Engineer: A phenylalanine on a strand, with the binder's loops gathered around it, marks this site. The target is a DUF3347 domain-containing protein from Flavobacteriaceae, and the binder is a nanobody.

Target sequence: MKNVIKTTLLMLALVSFVSCKNETKNDKNTSNSETATMAELSFEDENVGKQFQHYIHLKTALVNSDMDEAKTGAKMLLENSDDATLKELLSKISASNDIEKQRALFSDVTEKMTDIVNESINSGEVFQQFCPMAFNNEGGYWLSTEEEIRNPYFGDRMLKCGKVTETIK

Starting nanobody: QWQLVESGGGLVQAGGSLRLSCTASGFTLRPPTMGWYRQTAGNEREWVAFIKLFGDTKYADSVKGRFTISRDNAKNTVYLQMNSLKPEDTAVYYCATERPRGGEERLYWGQGTPVTVSS

Here is the predicted structure of the unmutated complex.
Amino acid sequence: MKNVIKTTLLMLALVSFVSCKNETKNDKNTSNSETATMAELSFEDENVGKQFQHYIHLKTALVNSDMDEAKTGAKMLLENSDDATLKELLSKISASNDIEKQRALFSDVTEKMTDIVNESINSGEVFQQFCPMAFNNEGGYWLSTEEEIRNPYFGDRMLKCGKVTETIK
Amino acid sequence: QWQLVESGGGLVQAGGSLRLSCTASGFTLRPPTMGWYRQTAGNEREWVAFIKLFGDTKYADSVKGRFTISRDNAKNTVYLQMNSLKPEDTAVYYCATERPRGGEERLYWGQGTPVTVSS
Repeated sequence: MKNVIKTTLLMLALVSFVSCKNETKNDKNTSNSETATMAELSFEDENVGKQFQHYIHLKTALVNSDMDEAKTGAKMLLENSDDATLKELLSKISASNDIEKQRALFSDVTEKMTDIVNESINSGEVFQQFCPMAFNNEGGYWLSTEEEIRNPYFGDRMLKCGKVTETIK
Repeated sequence: QWQLVESGGGLVQAGGSLRLSCTASGFTLRPPTMGWYRQTAGNEREWVAFIKLFGDTKYADSVKGRFTISRDNAKNTVYLQMNSLKPEDTAVYYCATERPRGGEERLYWGQGTPVTVSS
């Protein structure tokens, strides 16, 4: 009984250990974590805080490959934006029925948001992230409130493709 | 106001060397890919070399072993070291970088710097 249970427990422990590891690790690096770190950011211009929140909404939609939610995030960011180029890009995202077009436009949105965040950030950290394989190996940037890589250009196809290239603080 | 400013062109004897520079300014993000093209009179621009953000390089066959591309990310500057120059390397050399996708998915060019290789 003990030796059979030992062998069965080892087999079950290996399976349970893998399952437990996966479930235990889910708590550390989720979308909820990014929401929490967003609360630690402050900006000199309160409107930049709202803009960045909607940017993260748009990014998260693209991470999840959710075209309809990307339209929603883009529209909300558009409504809070004053820059003419940024507004044009977001209008195109909100009108697009092609997630790859949304992702391409999002890379341009990221450049504008990087400028806005750099000028206004007062406390906290924003991570500039980069995947060298995005856009046929041209590379693509995004911003995150976390060091963890969740790639908006590939979603689940290559979720962990990328690295932090700069920290904005 | 995204700008690419080339320098370092000129007249050189065959077998000589030149070093071209291109400084990118007005970019909030470092351009991921920067490179060089060249154009002779009456022809389309031809690709010469590119370099990626982390140093990966690629060269046209006609310049391999003679030309070296490098970049200084702190200065947003790319260099083209041109050695063992030949008369057929005579061209206007253009710095280029990629426009962010989705807006205008095109290469953006500097004004060009002329290179003349005399025999």

Analyst: That is target Phe130, met by CDR1 and CDR2. Numbering runs sequentially along each chain, with no antibody scheme. Every structure and binding outcome here comes from a computer model, and none is measured. Each variant is compared with the working design, the best so far.

Engineer: Is the interaction likely to be reinforced by P32A+R101W?

Analyst: No, likely undermined. In the starting nanobody, Pro32 of CDR1 rests on target Phe130 and Tyr141. Arg101 of CDR3 lies against target Ala104 and Phe135 and hydrogen-bonds to the Gly139 backbone. The variant has no reliable pose, so either swap could be responsible.

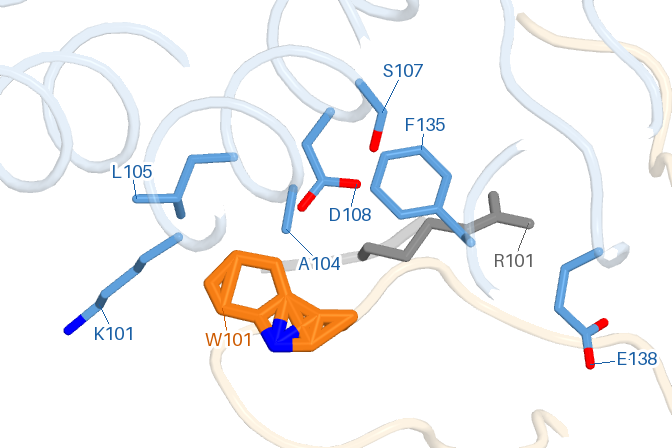
R101W near target Ala104 and Phe135, with the old side chain gray, the new one orange and target residues blue. Dashes in these pictures mark polar contacts in a single prediction; the text follows the consensus of the predictions, so the two can differ.

Engineer: Should P100R+G102L be considered a gain-of-binding variant?

Analyst: Yes, a large gain is predicted, and it becomes the working design. In CDR3, Pro100 has no steady partner and Gly102 only grazes the target. Now Arg100 lies against target Asp108 and Phe135, while Leu102 packs on helical Glu88 and Leu89 and hydrogen-bonds through its backbone to Asp108. The pose shifts and sheds some contacts, including framework Trp2 on target Glu111. The added packing plausibly outweighs that, though the swaps can't be credited separately.

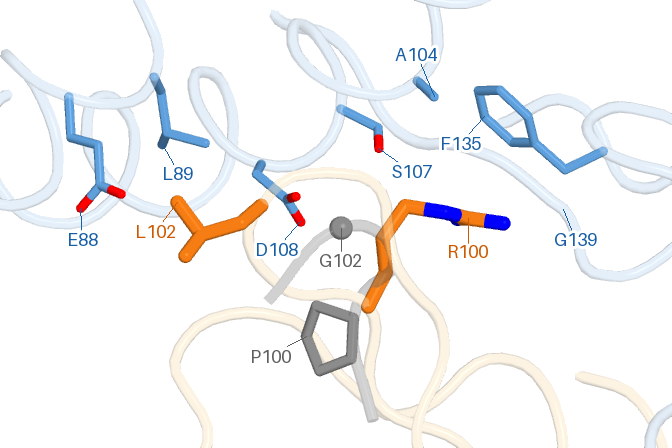
P100R+G102L with target Glu88, Leu89, Asp108 and Phe135.

Engineer: Claim: T33Y+R99Y and the working design bind about equally. True or false?

Analyst: False; the variant is predicted to bind far worse. Binder Thr33 only brushes target Glu138, as binder Arg99 does target Glu111. Such light contacts don't explain the drop, and the variant has no dependable pose to inspect.

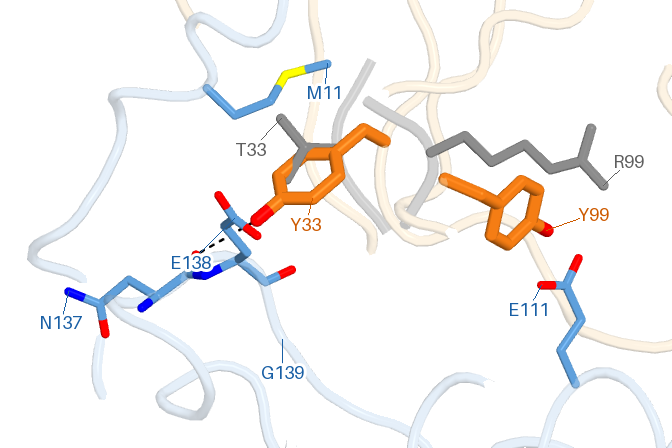
T33Y+R99Y with target Glu111, Asn137 and Glu138.

Engineer: Verdict on T28Y+L29Y+K52T?

Analyst: Strongly detrimental, by prediction. In CDR1, Thr28 sits on a target helix and hydrogen-bonds to Asp115, while Leu29 nestles among target Glu111, Thr114, Gln128 and Tyr141. Lys52 of CDR2 touches target Val18 and bonds to the Asn137 backbone. The variant can't be placed confidently, but tyrosines may crowd the helix, and threonine probably lacks lysine's reach.

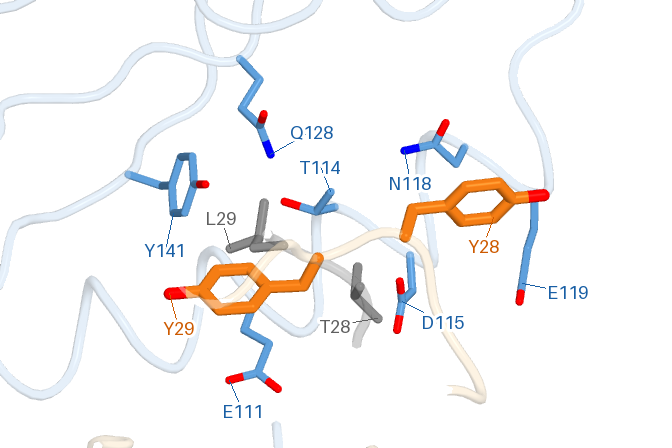
T28Y+L29Y with target Glu111, Thr114, Asp115 and Tyr141.

Engineer: Is T28Q+E98G likely to reinforce the interaction?

Analyst: No, likely undermined severely, with no settled pose. Glu98 of CDR3 sits against the like-charged target Glu138, so removing it might seem helpful. But glycine may loosen the loop, and glutamine may not reproduce binder Thr28's fit against target Glu111, Thr114 and Asp115.

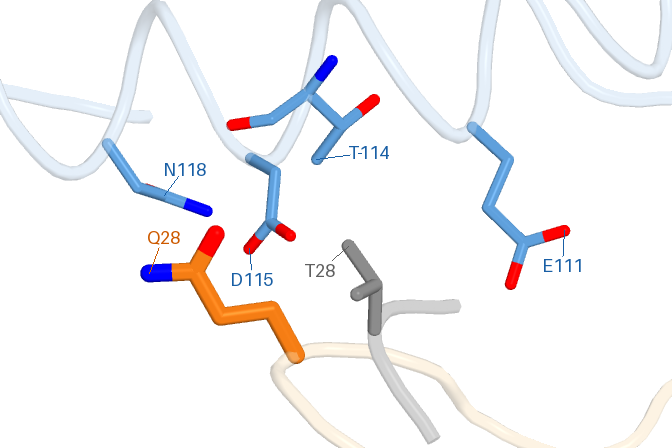
T28Q beside target Glu111, Thr114 and Asp115.

Engineer: Does K52D+E105H count as a gain of binding?

Analyst: No, a heavy loss is predicted, and the pose is uncertain. Replacing binder Glu105 removes another acid near target Glu138. However, aspartate can't donate the hydrogen bond that binder Lys52 gives the target's Asn137 backbone, which may be the greater cost.

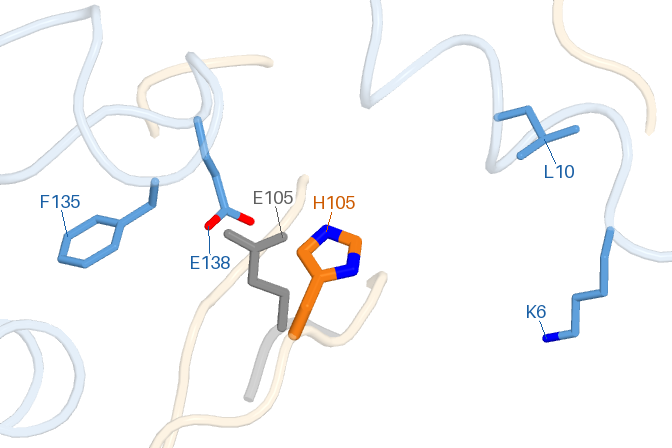
E105H near target Phe135 and Glu138.

Engineer: True or false: P32F+E98Y binds about as well as the working design?

Analyst: False; it is expected to bind far worse. Binder Pro32 rests on target Phe130, and binder Glu98 on target Glu138. No trustworthy pose emerges with aromatic rings in their place. They may be too bulky, or CDR1 may need proline's rigidity.

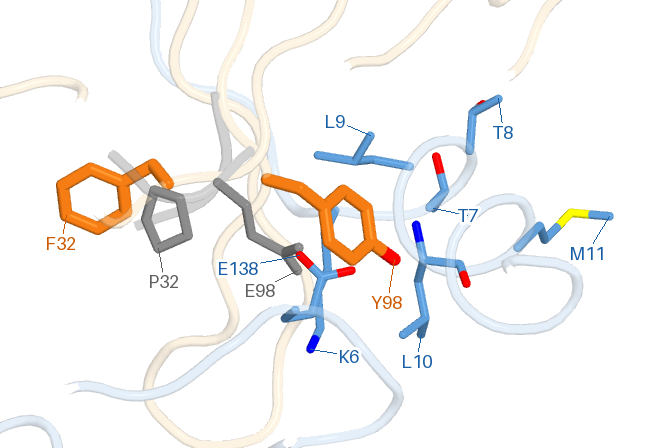
P32F+E98Y with target Leu10, Met11 and Glu138.

Engineer: What is the verdict on K52W+R100N?

Analyst: Detrimental in the model. Binder Trp52 touches target Val15 and lacks lysine's bond to Asn137. Binder Asn100 trades arginine's packing on target Asp108 and Phe135 for a backbone hydrogen bond to Glu138. As the pose shifts, binder Leu102 leaves target Glu88 and Leu89. New contacts, including a salt bridge from binder Arg99 to target Asp108, apparently don't compensate.

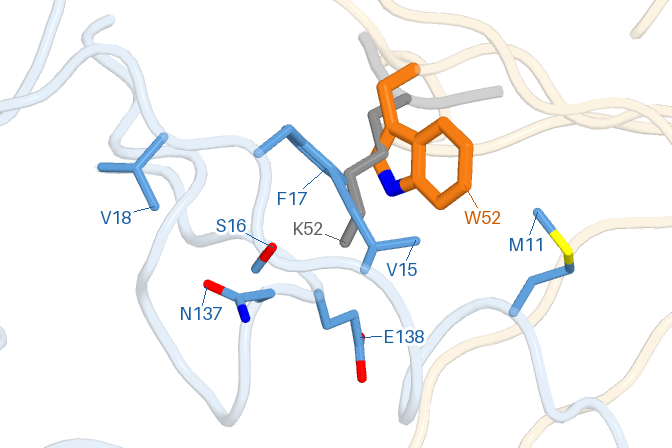
K52W with target Val15, Val18 and Asn137.

Engineer: Is the interaction likely to be strengthened by T28I+L102E?

Analyst: Yes, likely strengthened, and both swaps enter the working design. Binder Ile28 keeps threonine's packing on target Glu111, Thr114 and Asp115 without the hydrogen bond. Binder Glu102 gives up leucine's contacts and merely skims target Lys92, Leu105 and Asp108, and the shifted pose takes binder Arg100 off Asp108. Isoleucine may cover the helix's nonpolar atoms better, but the contacts don't readily explain the gain.

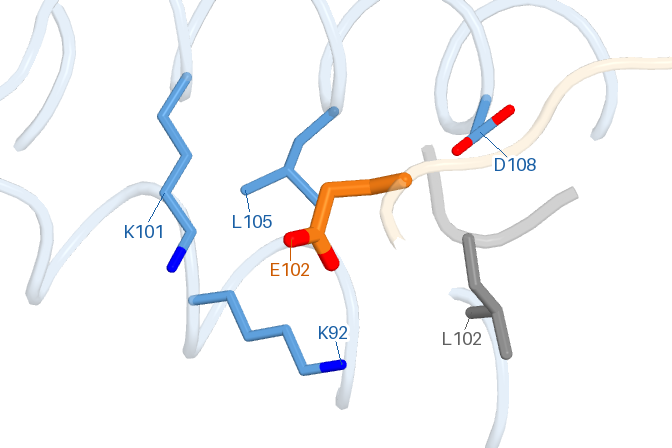
L102E near target Lys92, Leu105 and Asp108.

Engineer: Should R30F+P32R+E105V be considered a gain-of-binding variant?

Analyst: No, predicted binding falls sharply, and no clear pose remains. Phenylalanine can't keep the salt bridge from Arg30 of CDR1 to target Glu166, and arginine may fit poorly where binder Pro32 meets target Phe130. Binder Glu105 has no steady contact to lose.

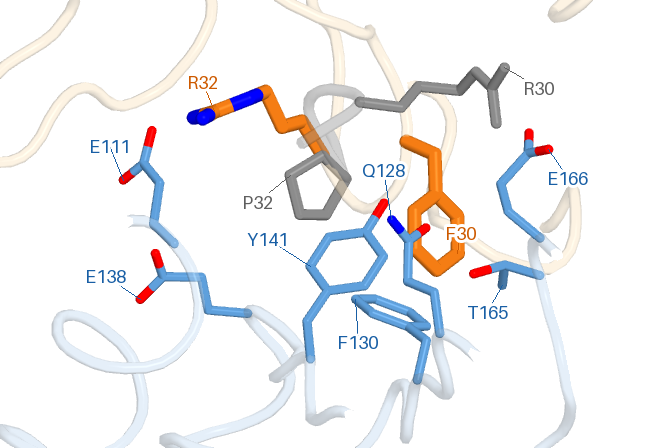
R30F+P32R with target Phe130, Tyr141 and Glu166.

Engineer: Claim: L29N+K52S+L53I leaves binding about the same. True or false?

Analyst: False; computed binding is far worse. Without a credible pose, the reasons are inferences. Asparagine puts a polar group where binder Leu29 packs between the target's helix and strands, and serine probably can't reach target Asn137. Isoleucine also changes the shape that binder Leu53 presents to target Phe130.

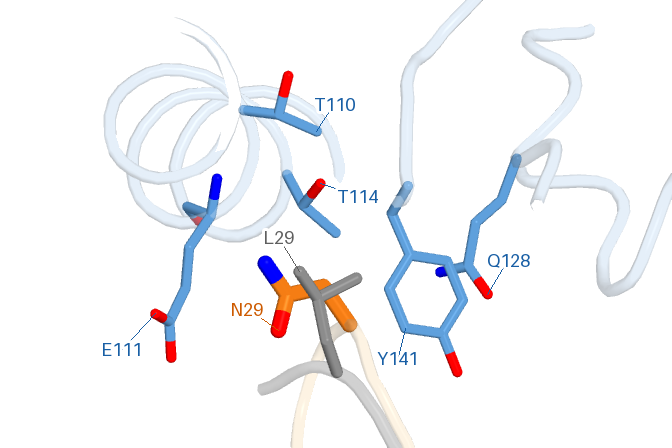
L29N among target Glu111, Thr114, Gln128 and Tyr141.

Engineer: Verdict on I28T+E105L?

Analyst: Predicted to be detrimental. Binder Thr28 keeps its helix contacts and regains the hydrogen bond to target Asp115, and binder Leu105 packs on target Glu138, where glutamate has no stable partner. Added contacts don't explain a loss. The result fits a preference for isoleucine at 28, without isolating it.

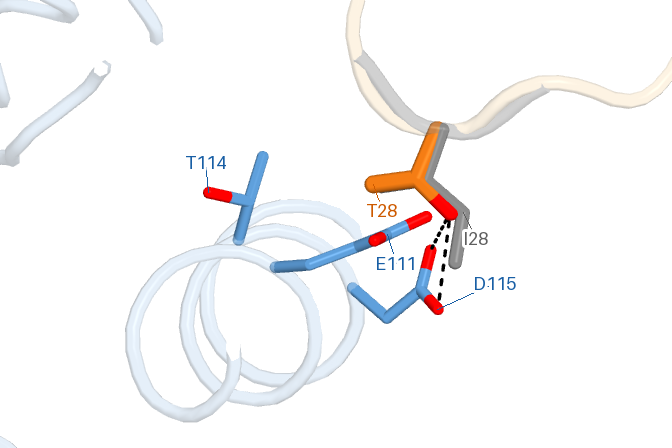
I28T beside target Glu111, Thr114 and Asp115.

Engineer: Is E98R+E102L+E105L likely to reinforce the interaction?

Analyst: Yes, likely reinforced, and this becomes the working design. Binder positions 98 and 105 go from no steady contact to engaging target Glu138, Arg98 by a salt bridge and Leu105 by packing. Binder Leu102 recovers target Glu88 and Leu89 and its backbone bond to Asp108. Binder Arg100 exchanges its own bridge to Glu138 for packing on target Ala104 and Asp108, and binder Pro32 regains target Tyr141. Removing these acids from CDR3 plausibly suits such an acidic surface.

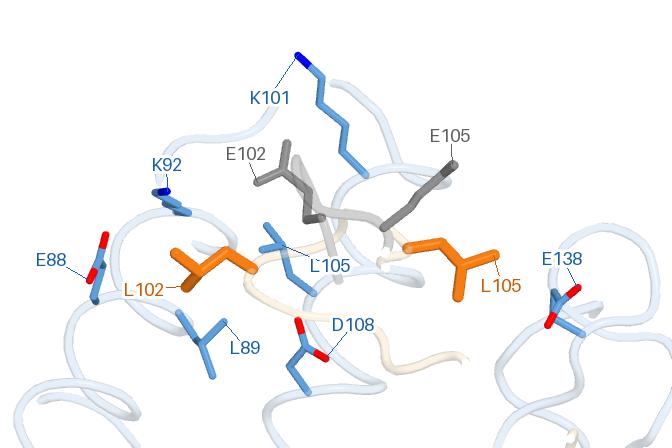
E102L+E105L with target Glu88, Leu89, Asp108 and Glu138.

Engineer: Is P32R+L53F a gain-of-binding variant?

Analyst: No, the model predicts a large loss and finds no convincing pose. Binder Pro32 and Leu53 both lean on target Phe130, with the proline also on Tyr141. That aromatic patch may have little room for larger side chains, especially a charged one.

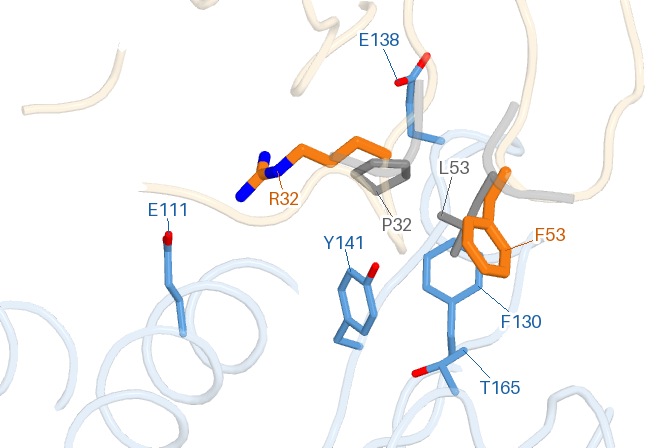
P32R+L53F with target Phe130 and Tyr141.

Engineer: True or false: L29Y+F54N and the working design bind about equally?

Analyst: False; the variant is modelled as far weaker, and its placement is unresolved. Phe54 of CDR2 spreads over target Phe130, Pro132, Lys163 and Thr165, which a small polar asparagine is unlikely to cover. Tyrosine may also overfill binder Leu29's niche beside target Thr114 and Gln128.

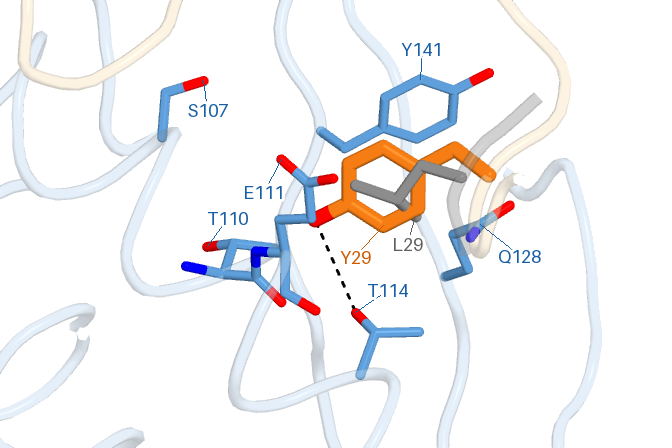
L29Y among target Thr114, Gln128 and Tyr141.

Engineer: And the verdict on L29Y+G103Y?

Analyst: Highly detrimental, as computed. Binder Tyr29 retains target Glu111 and Tyr141 but loses Thr114 and Gln128. Binder Tyr103 touches target Lys101 and Ala104, forfeiting glycine's backbone bond to Asp108. The pose moves, taking binder Arg100 off target Ala104 and Asp108, and binder Leu102 off target Glu88. Both find other partners, but the added bulk seems to spoil the fit.

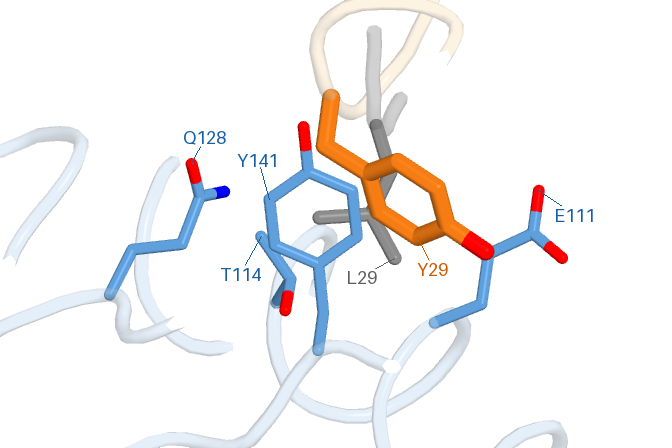
L29Y with target Glu111, Thr114, Gln128 and Tyr141.

Engineer: Is the interaction likely to be reinforced by R30F+R100I?

Analyst: No, likely undermined. Binder Phe30 keeps the backbone bond to target Tyr141 but loses the Glu166 salt bridge. Binder Ile100 rests on target Glu138 instead of Ala104, Asp108 and Phe135. Binder Leu102 also loses its packing, and Gly103 its bond to target Asp108, suggesting that Arg100 helps seat CDR3.

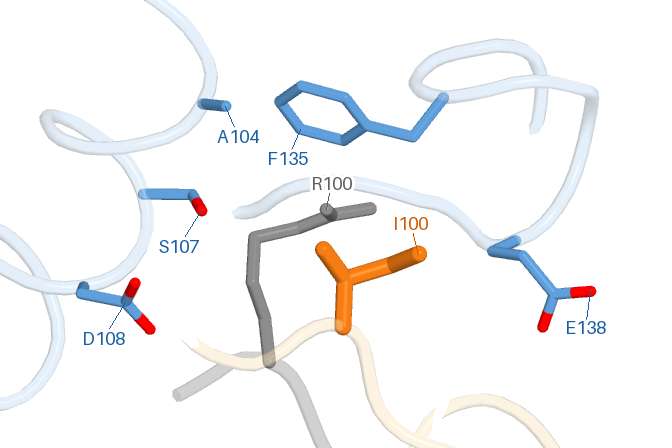
R100I near target Ala104, Asp108, Phe135 and Glu138.

Engineer: Should I28T+R30S+R100P be considered a gain of binding?

Analyst: No, a steep loss is expected. Binder Thr28 holds only target Thr114, dropping Glu111 and Asp115. Binder Ser30 keeps the backbone bond to target Tyr141 without the Glu166 bridge, and binder Pro100 scarcely reaches target Ser107 and Asp108. Thinning the contacts of CDR1 and CDR3 together probably accounts for it.

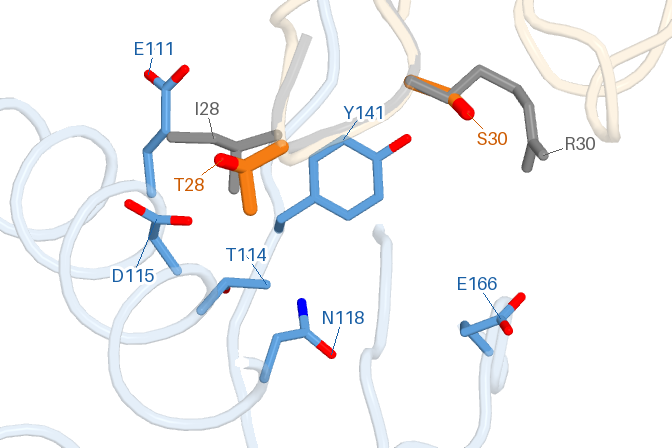
I28T+R30S with target Thr114, Asp115, Tyr141 and Glu166.

Engineer: Which design ranks highest overall?

Analyst: The one carrying T28I+E98R+P100R+G102L+E105L relative to the start. It is predicted to bind far better than the starting nanobody, with a confidently modelled interface.

Its sequence: QWQLVESGGGLVQAGGSLRLSCTASGFILRPPTMGWYRQTAGNEREWVAFIKLFGDTKYADSVKGRFTISRDNAKNTVYLQMNSLKPEDTAVYYCATRRRRLGELRLYWGQGTPVTVSS

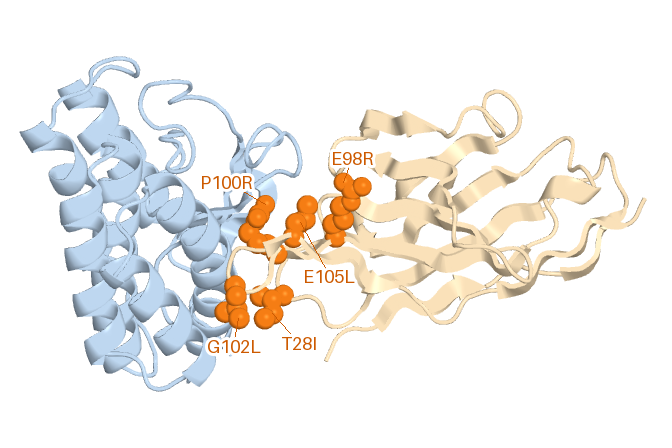
The whole final complex, with the target pale blue, the binder pale orange and side chains that differ from the start as orange spheres.

Engineer: So what does this target want from a binder?

Analyst: In CDR1, the predictions favor aliphatic Ile28 and Leu29 against the target helix around Thr114, and a positive Arg30 paired with target Glu166. Around target Phe130 they favor nonpolar packing from binder Pro32, Leu53 and Phe54, with Lys52 as a long hydrogen-bond donor to the target's Asn137 backbone.

In CDR3, they favor arginines and leucines facing a largely acidic surface. Arg98 and Arg99 pair with target Glu138 and Glu111, respectively, and Arg100 lies across target Ala104, Asp108 and Phe135. Binder Leu102 covers target Glu88 and Leu89, binder Leu105 rests on target Glu138, and the small Gly103 bonds through its backbone to target Asp108.

They disfavor variants with tyrosine at binder position 29 or 103, and those that replace Arg30, Pro32, Lys52 or Arg100. Because every variant combines swaps, each preference at a single position remains an inference.